How does a binder cover a patch of greasy helical side chains while also accommodating the charges and exposed backbone at its rim? That is the problem posed by this site on the HSR domain of human Sp110 nuclear body protein. The binder is a nanobody (VHH). Every structure and effect on binding described here is computed, not measured.

Target sequence: MFTMTRAMEEALFQHFMHQKLGIAYAIHKPFPFFEGLLDNSIITKRMYMESLEACRNLIPVSRVVHNILTQLERTFNLSLLVTLFSQINLREYPNLVTIYRSFKRVGA

Starting nanobody: QLQLVESGGGLVQAGGSLRLSCTASGSATEMGWFRQGPGKEREFVAVIFIALGFTYYVDSVKGRFTISRDNAKNTLYLQMNSLKSEDTAVYYCAAFVRRRGNPQYWGKGTRVTVSS

Numbering runs sequentially along each chain, not by an antibody scheme. Each candidate carries substitutions in the binder and is compared with the reference, the best design so far.

## Candidate 1

Is the interaction with the target likely to be reinforced by N102D?

Result: No, it is likely left as is. N102 only grazes target M1 and F2, whereas the aspartate rests against M1 and hydrogen-bonds to the F2 backbone. Binder K62 loses target A108, which may offset the gain.

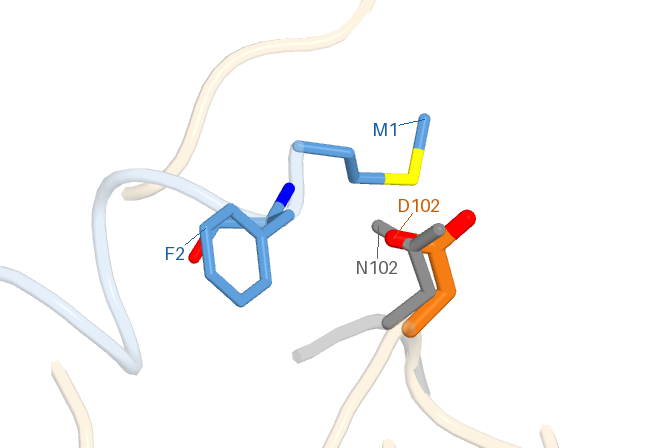
N102D beside target M1 and F2, with the old side chain gray, the new one orange and target residues blue. These views use one predicted model apiece and draw its polar contacts as dashes; the description keeps to bonds found in a majority of the models.

## Candidate 2

Does R99S disrupt the binder's association with the target?

Result: No, predicted association is essentially unaffected. Arginine's long chain lies against target L78, which serine hardly reaches. Other contacts come and go, and this one appears dispensable.

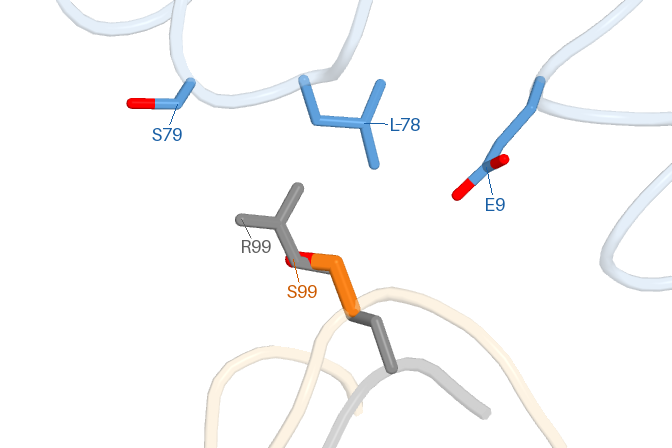
R99S with target E9, L78 and S79.

## Candidate 3

Which direction does the affinity move with F96L?

Result: Upward, by prediction, and F96L joins the reference. Phenylalanine skims target T5, and leucine only skims M4 and T5. However, binder F34 and V47 now meet target M4, and binder L52 reaches target F85. The smaller side chain may let these hydrophobic groups settle closer.

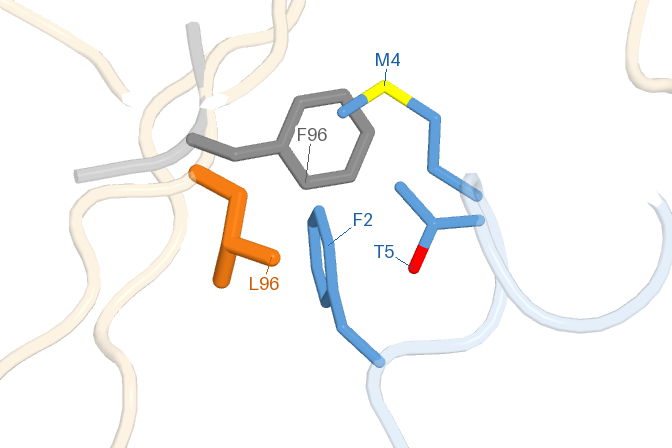
F96L with target F2, M4 and T5.

## Candidate 4

Is E30I likely to reinforce the interaction?

Result: No, it is likely undermined. Isoleucine removes a negative charge close to target E9 and keeps contact with T5, but gives up M8. Binder R98 also loses its salt bridge to target E9. These losses may outweigh the relief from repulsion.

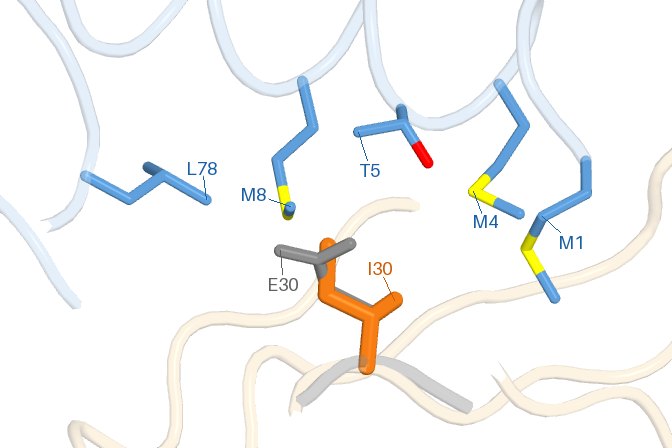
E30I with target M1, M4, T5, M8 and L78.

## Candidate 5

Do T29D and Q104E together disrupt association?

Result: No, modelled association is about the same. Position 29 makes no lasting target contact in either form, while E104 turns a glancing touch on target F2 into packing. Binder Y57 gains a backbone hydrogen bond with target G107, but binder F34 and V47 lose target M4.

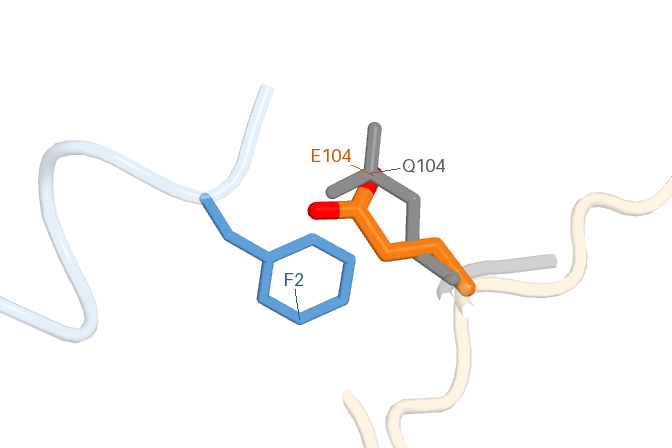
Q104E with target F2.

## Candidate 6

Which way does affinity move with Q104E alone?

Result: Upward in the model, so Q104E is kept. Where glutamine brushes target F2, glutamate hydrogen-bonds to its backbone and lies against target M1. A carboxylate is a good partner for an exposed backbone NH, which may explain the gain. The comparison suggests that T29D cancels this benefit in the previous candidate.

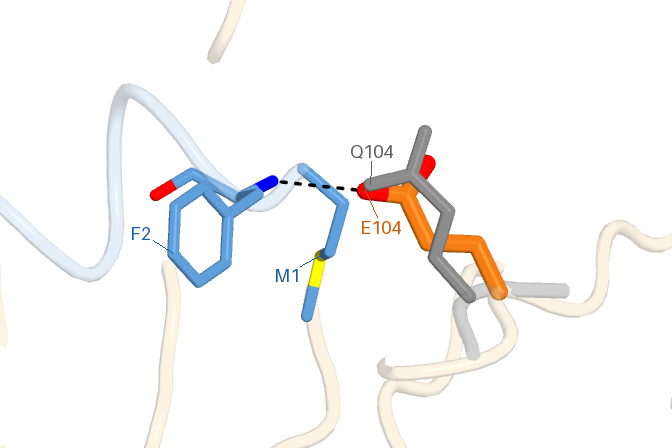
Q104E with target M1 and F2.

## Candidate 7

Is the interaction likely to be reinforced by F49W?

Result: No, it is likely undermined severely. Phenylalanine sits among target M8, L78 and V82. Tryptophan leaves V82 and spreads onto target T5, E9 and L12, while binder V47 loses target M8 and binder F54 loses target L81. The larger ring probably disturbs the packing around it.

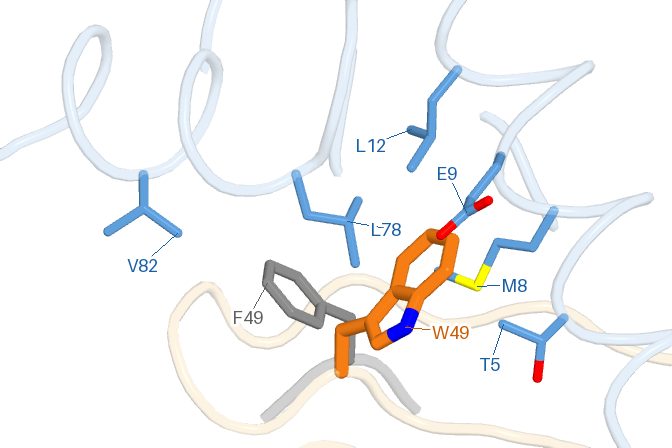
F49W with target T5, M8, E9, L12, L78 and V82.

## Candidate 8

Does L52K disrupt association?

Result: Yes, predicted association is badly disrupted. Leucine nestles against target L81, V82, F85 and Y100. Lysine keeps all but L81, retains the backbone hydrogen bond to Y100 and adds a bond to the F85 backbone. That seems too little compensation for placing a charge in such nonpolar surroundings.

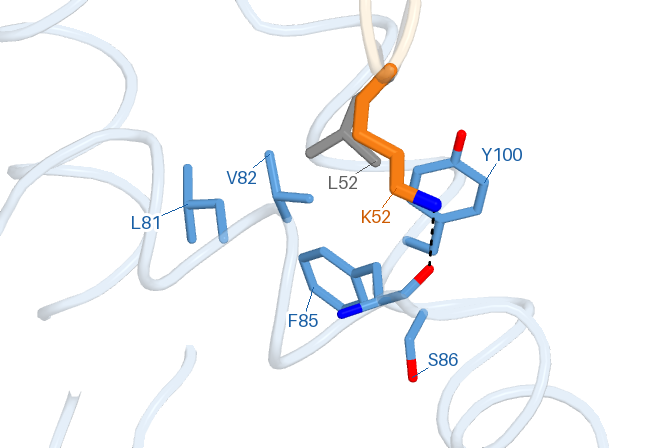
L52K with target L81, V82, F85, S86 and Y100.

## Candidate 9

Which direction does affinity take with F49L?

Result: Downward, as computed. Leucine holds target M8 and L78 but not V82. Binder V47 also loses target M8, and binder L52 loses its packing against target F85 and Y100. The short, branched side chain may fit in a way that unsettles its neighbours.

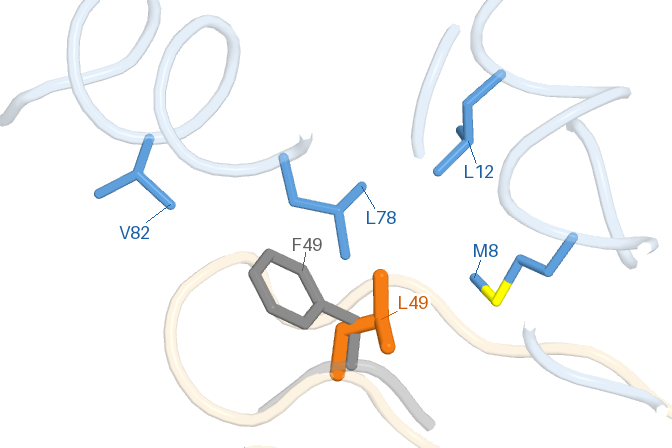
F49L with target M8, L12, L78 and V82.

## Candidate 10

Is E30S likely to reinforce the interaction?

Result: Yes, it is likely reinforced slightly, and E30S enters the reference. Glutamate presses on target T5, while serine scarcely meets M4 and T5. The binder shifts, bringing its F34 and R42 onto target F2 and its V47 onto target M4. A small, neutral side chain may leave room for this seating.

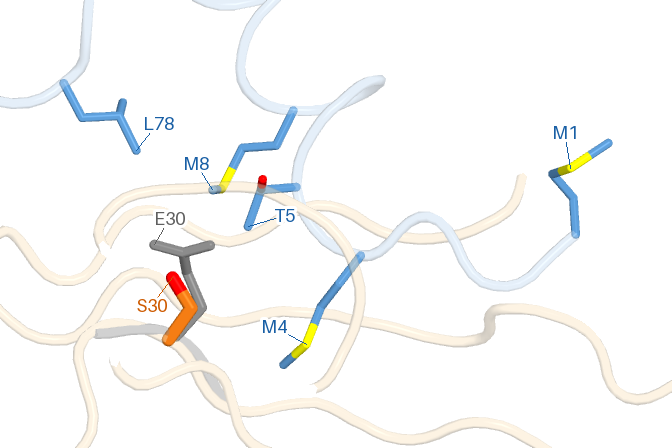
E30S with target M1, M4, T5, M8 and L78.

## Candidate 11

Does R100G disrupt association?

Result: No, it is predicted to be unaffected. Arginine forms a salt bridge with target E9 but also lies near the positive target R6. Glycine has neither contact, so the lost attraction and repulsion may roughly cancel.

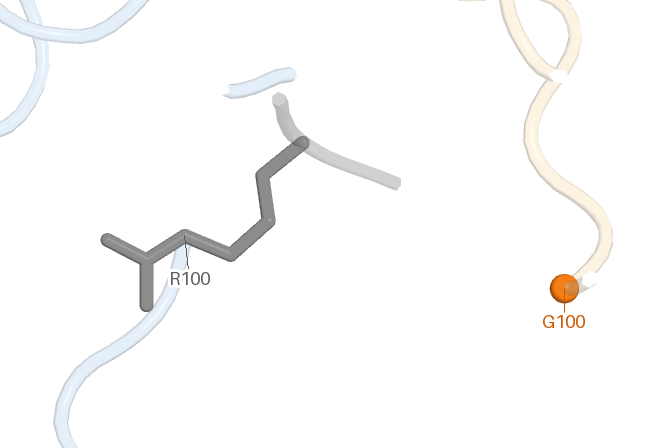
R100G, with the old binder laid onto the new pose and no target residue near enough to draw.

## Candidate 12

Where does affinity move with S30E and P103Q together?

Result: Sharply downward, by prediction. Proline lies against target F2 and M4, whereas glutamine merely grazes F2. Position 30 touches the target lightly either way. The pose shifts, and binder F34 loses target F2 and M4. Since glutamate and serine at 30 differ only slightly in candidate 10, P103Q is the likelier cause, though it is not isolated.

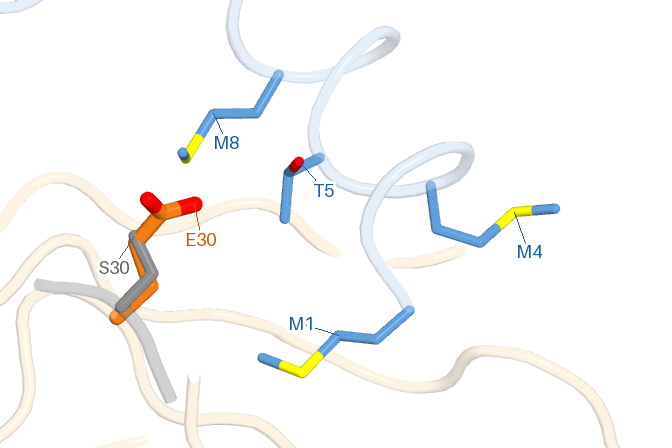
S30E with target M1, M4, T5 and M8.

## Candidate 13

Is the interaction likely to be reinforced by P103T?

Result: No, it is likely undermined greatly. Without the proline that meets target F2 and M4, the binder cannot be placed reliably, so no new contacts can be read. The ring may supply both a nonpolar surface and a restraint on the loop's shape.

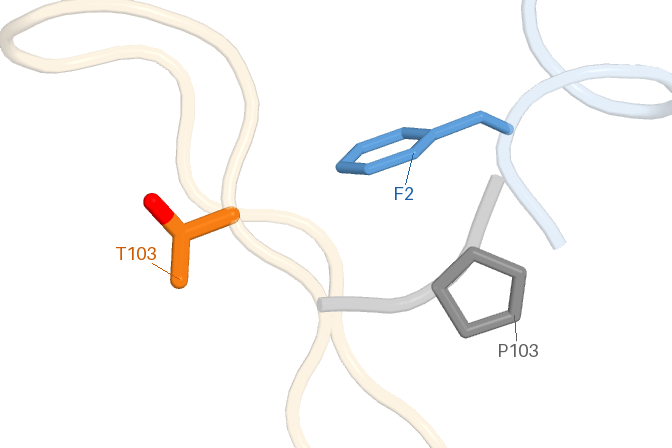
P103T near target F2, with the old binder laid onto the new pose.

## Candidate 14

Does S30M disrupt association?

Result: Yes, modelled association is disrupted. Methionine leans on target M4 and T5, which serine only skims, but binder F34 loses target F2 and M4. Together with E30I, this suggests that hydrophobic bulk here costs more elsewhere than it earns locally.

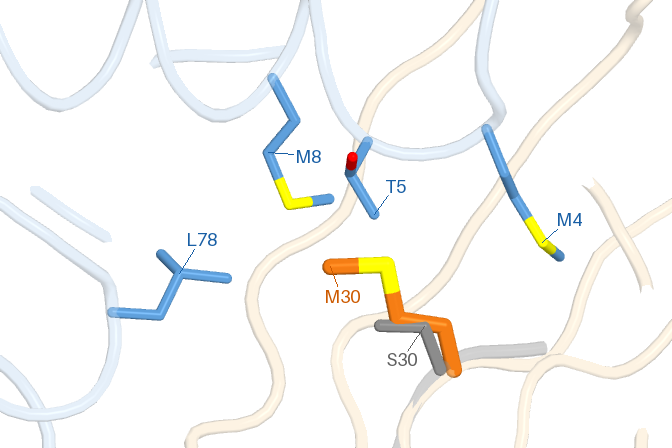
S30M with target M4, T5, M8 and L78.

## Candidate 15

Which way does affinity move with F49M?

Result: Nowhere much; predicted affinity stays put, and F49 remains. Like leucine, methionine keeps target M8 and L78 and drops V82, so that loss alone cannot explain F49L. Here the other contacts survive, perhaps because an unbranched, flexible chain adapts to the space.

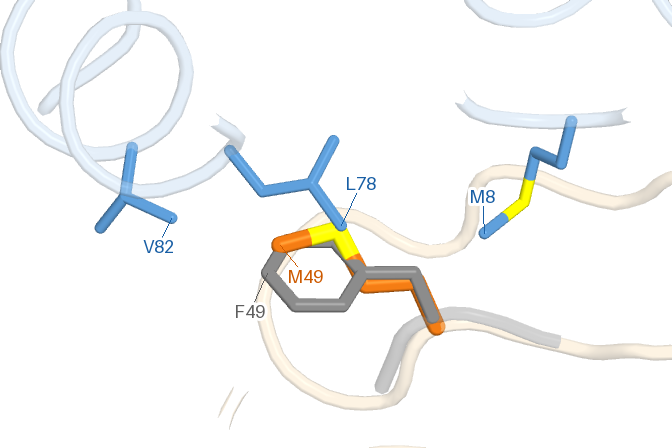
F49M with target M8, L78 and V82.

## Candidate 16

Is A51S likely to reinforce the interaction?

Result: No, it is likely left as is. Both side chains just brush target V82, and the added hydroxyl finds no hydrogen-bond partner on the target.

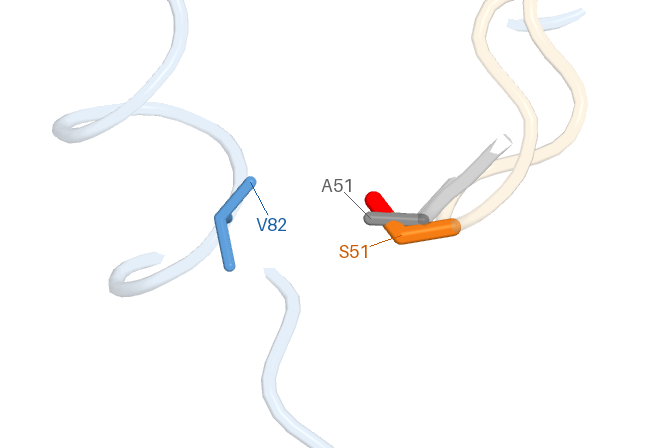
A51S with target V82.

## Candidate 17

Does A95Y disrupt association?

Result: Yes, severe disruption is predicted. Alanine lightly touches target M4, and with tyrosine no dependable arrangement of the complex emerges. The large ring may crowd the interface or the nanobody's own fold, but no contacts are available to confirm this.

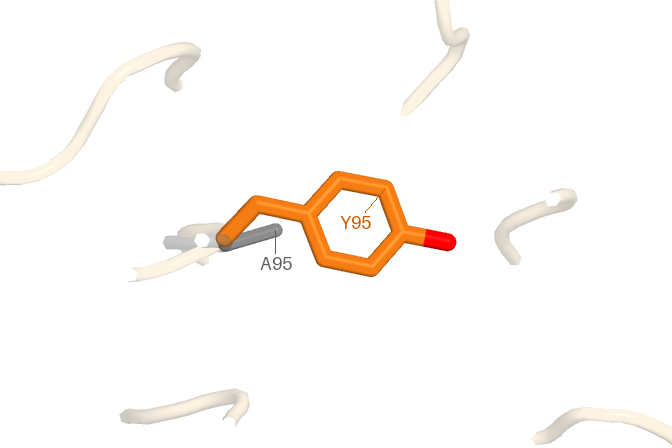
A95Y, with the old binder laid onto the new pose and no target residue near enough to draw.

## Candidate 18

Which direction does affinity move with T29D and R100G?

Result: Nowhere; computed affinity stays about level. Position 29 again has no stable target contact. Glycine gives up the salt bridge to target E9 and the proximity to target R6, while binder R98 takes up a bridge to E9, possibly compensating.

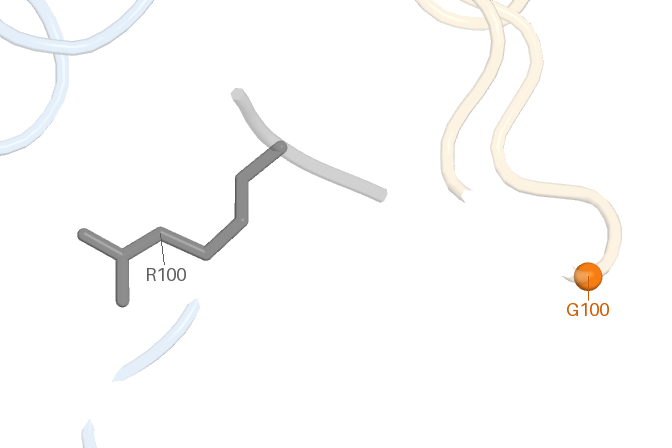
R100G, with the old binder overlaid on the new pose and no target residue within drawing range.

## Candidate 19

Is the interaction likely to be reinforced by A51P and N102D together?

Result: Yes, it is likely reinforced, and both are kept. Proline, like alanine, only grazes target V82. Aspartate replaces faint contacts along target F2, T3 and M4 with hydrogen bonds to the backbone and side chain of T3. These bonds may help, and proline may stiffen its loop. Neither substitution can take sole credit, since A51P is untested alone and N102D alone is neutral in the starting design.

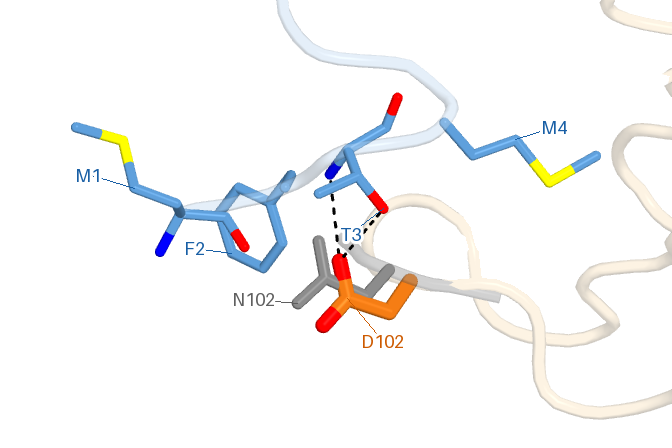
N102D with target M1, F2, T3 and M4.

## Which design is best overall?

Candidate 19, carrying E30S, A51P, F96L, N102D and Q104E, is predicted to bind far better than the starting nanobody, and its interface is modelled with confidence.

Final sequence: QLQLVESGGGLVQAGGSLRLSCTASGSATSMGWFRQGPGKEREFVAVIFIPLGFTYYVDSVKGRFTISRDNAKNTLYLQMNSLKSEDTAVYYCAALVRRRGDPEYWGKGTRVTVSS

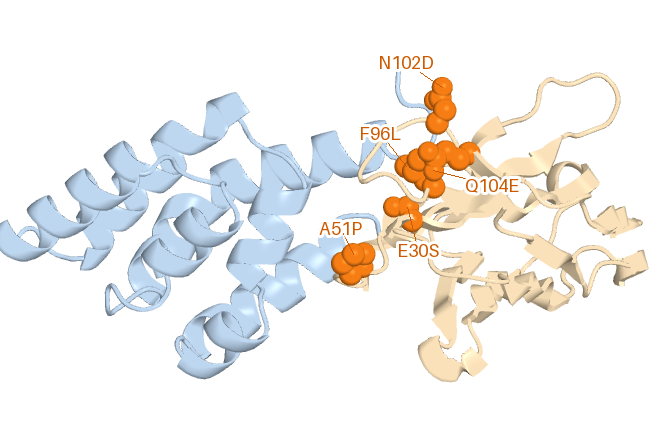
The final complex, with the target pale blue, the binder pale orange and side chains that differ from the start as orange spheres.

## What does this target want from a binder?

The predictions favor a closely fitted hydrophobic core against the helices. Binder F49 covers target M8, L78 and V82, and binder L52 covers target L81, V82, F85 and Y100, with a backbone hydrogen bond to Y100. Methionine is tolerated at 49, but tryptophan or leucine there, and lysine at 52, are disfavored. Binder F34, V47, F54 and Y56 complete this surface, although none is varied.

Along the target's N-terminal stretch, the predictions favor proline at binder position 103 against target M4, a small residue at 95, leucine over phenylalanine at 96, and serine over hydrophobic bulk at 30. Acidic residues at binder positions 102 and 104 can accept hydrogen bonds from exposed target backbone, but their benefit depends on context, and E104 is not among the final design's main contacts. The arginines at binder positions 99 and 100 appear replaceable. Above all, the predictions discourage adding local contacts at the expense of neighbouring hydrophobic packing.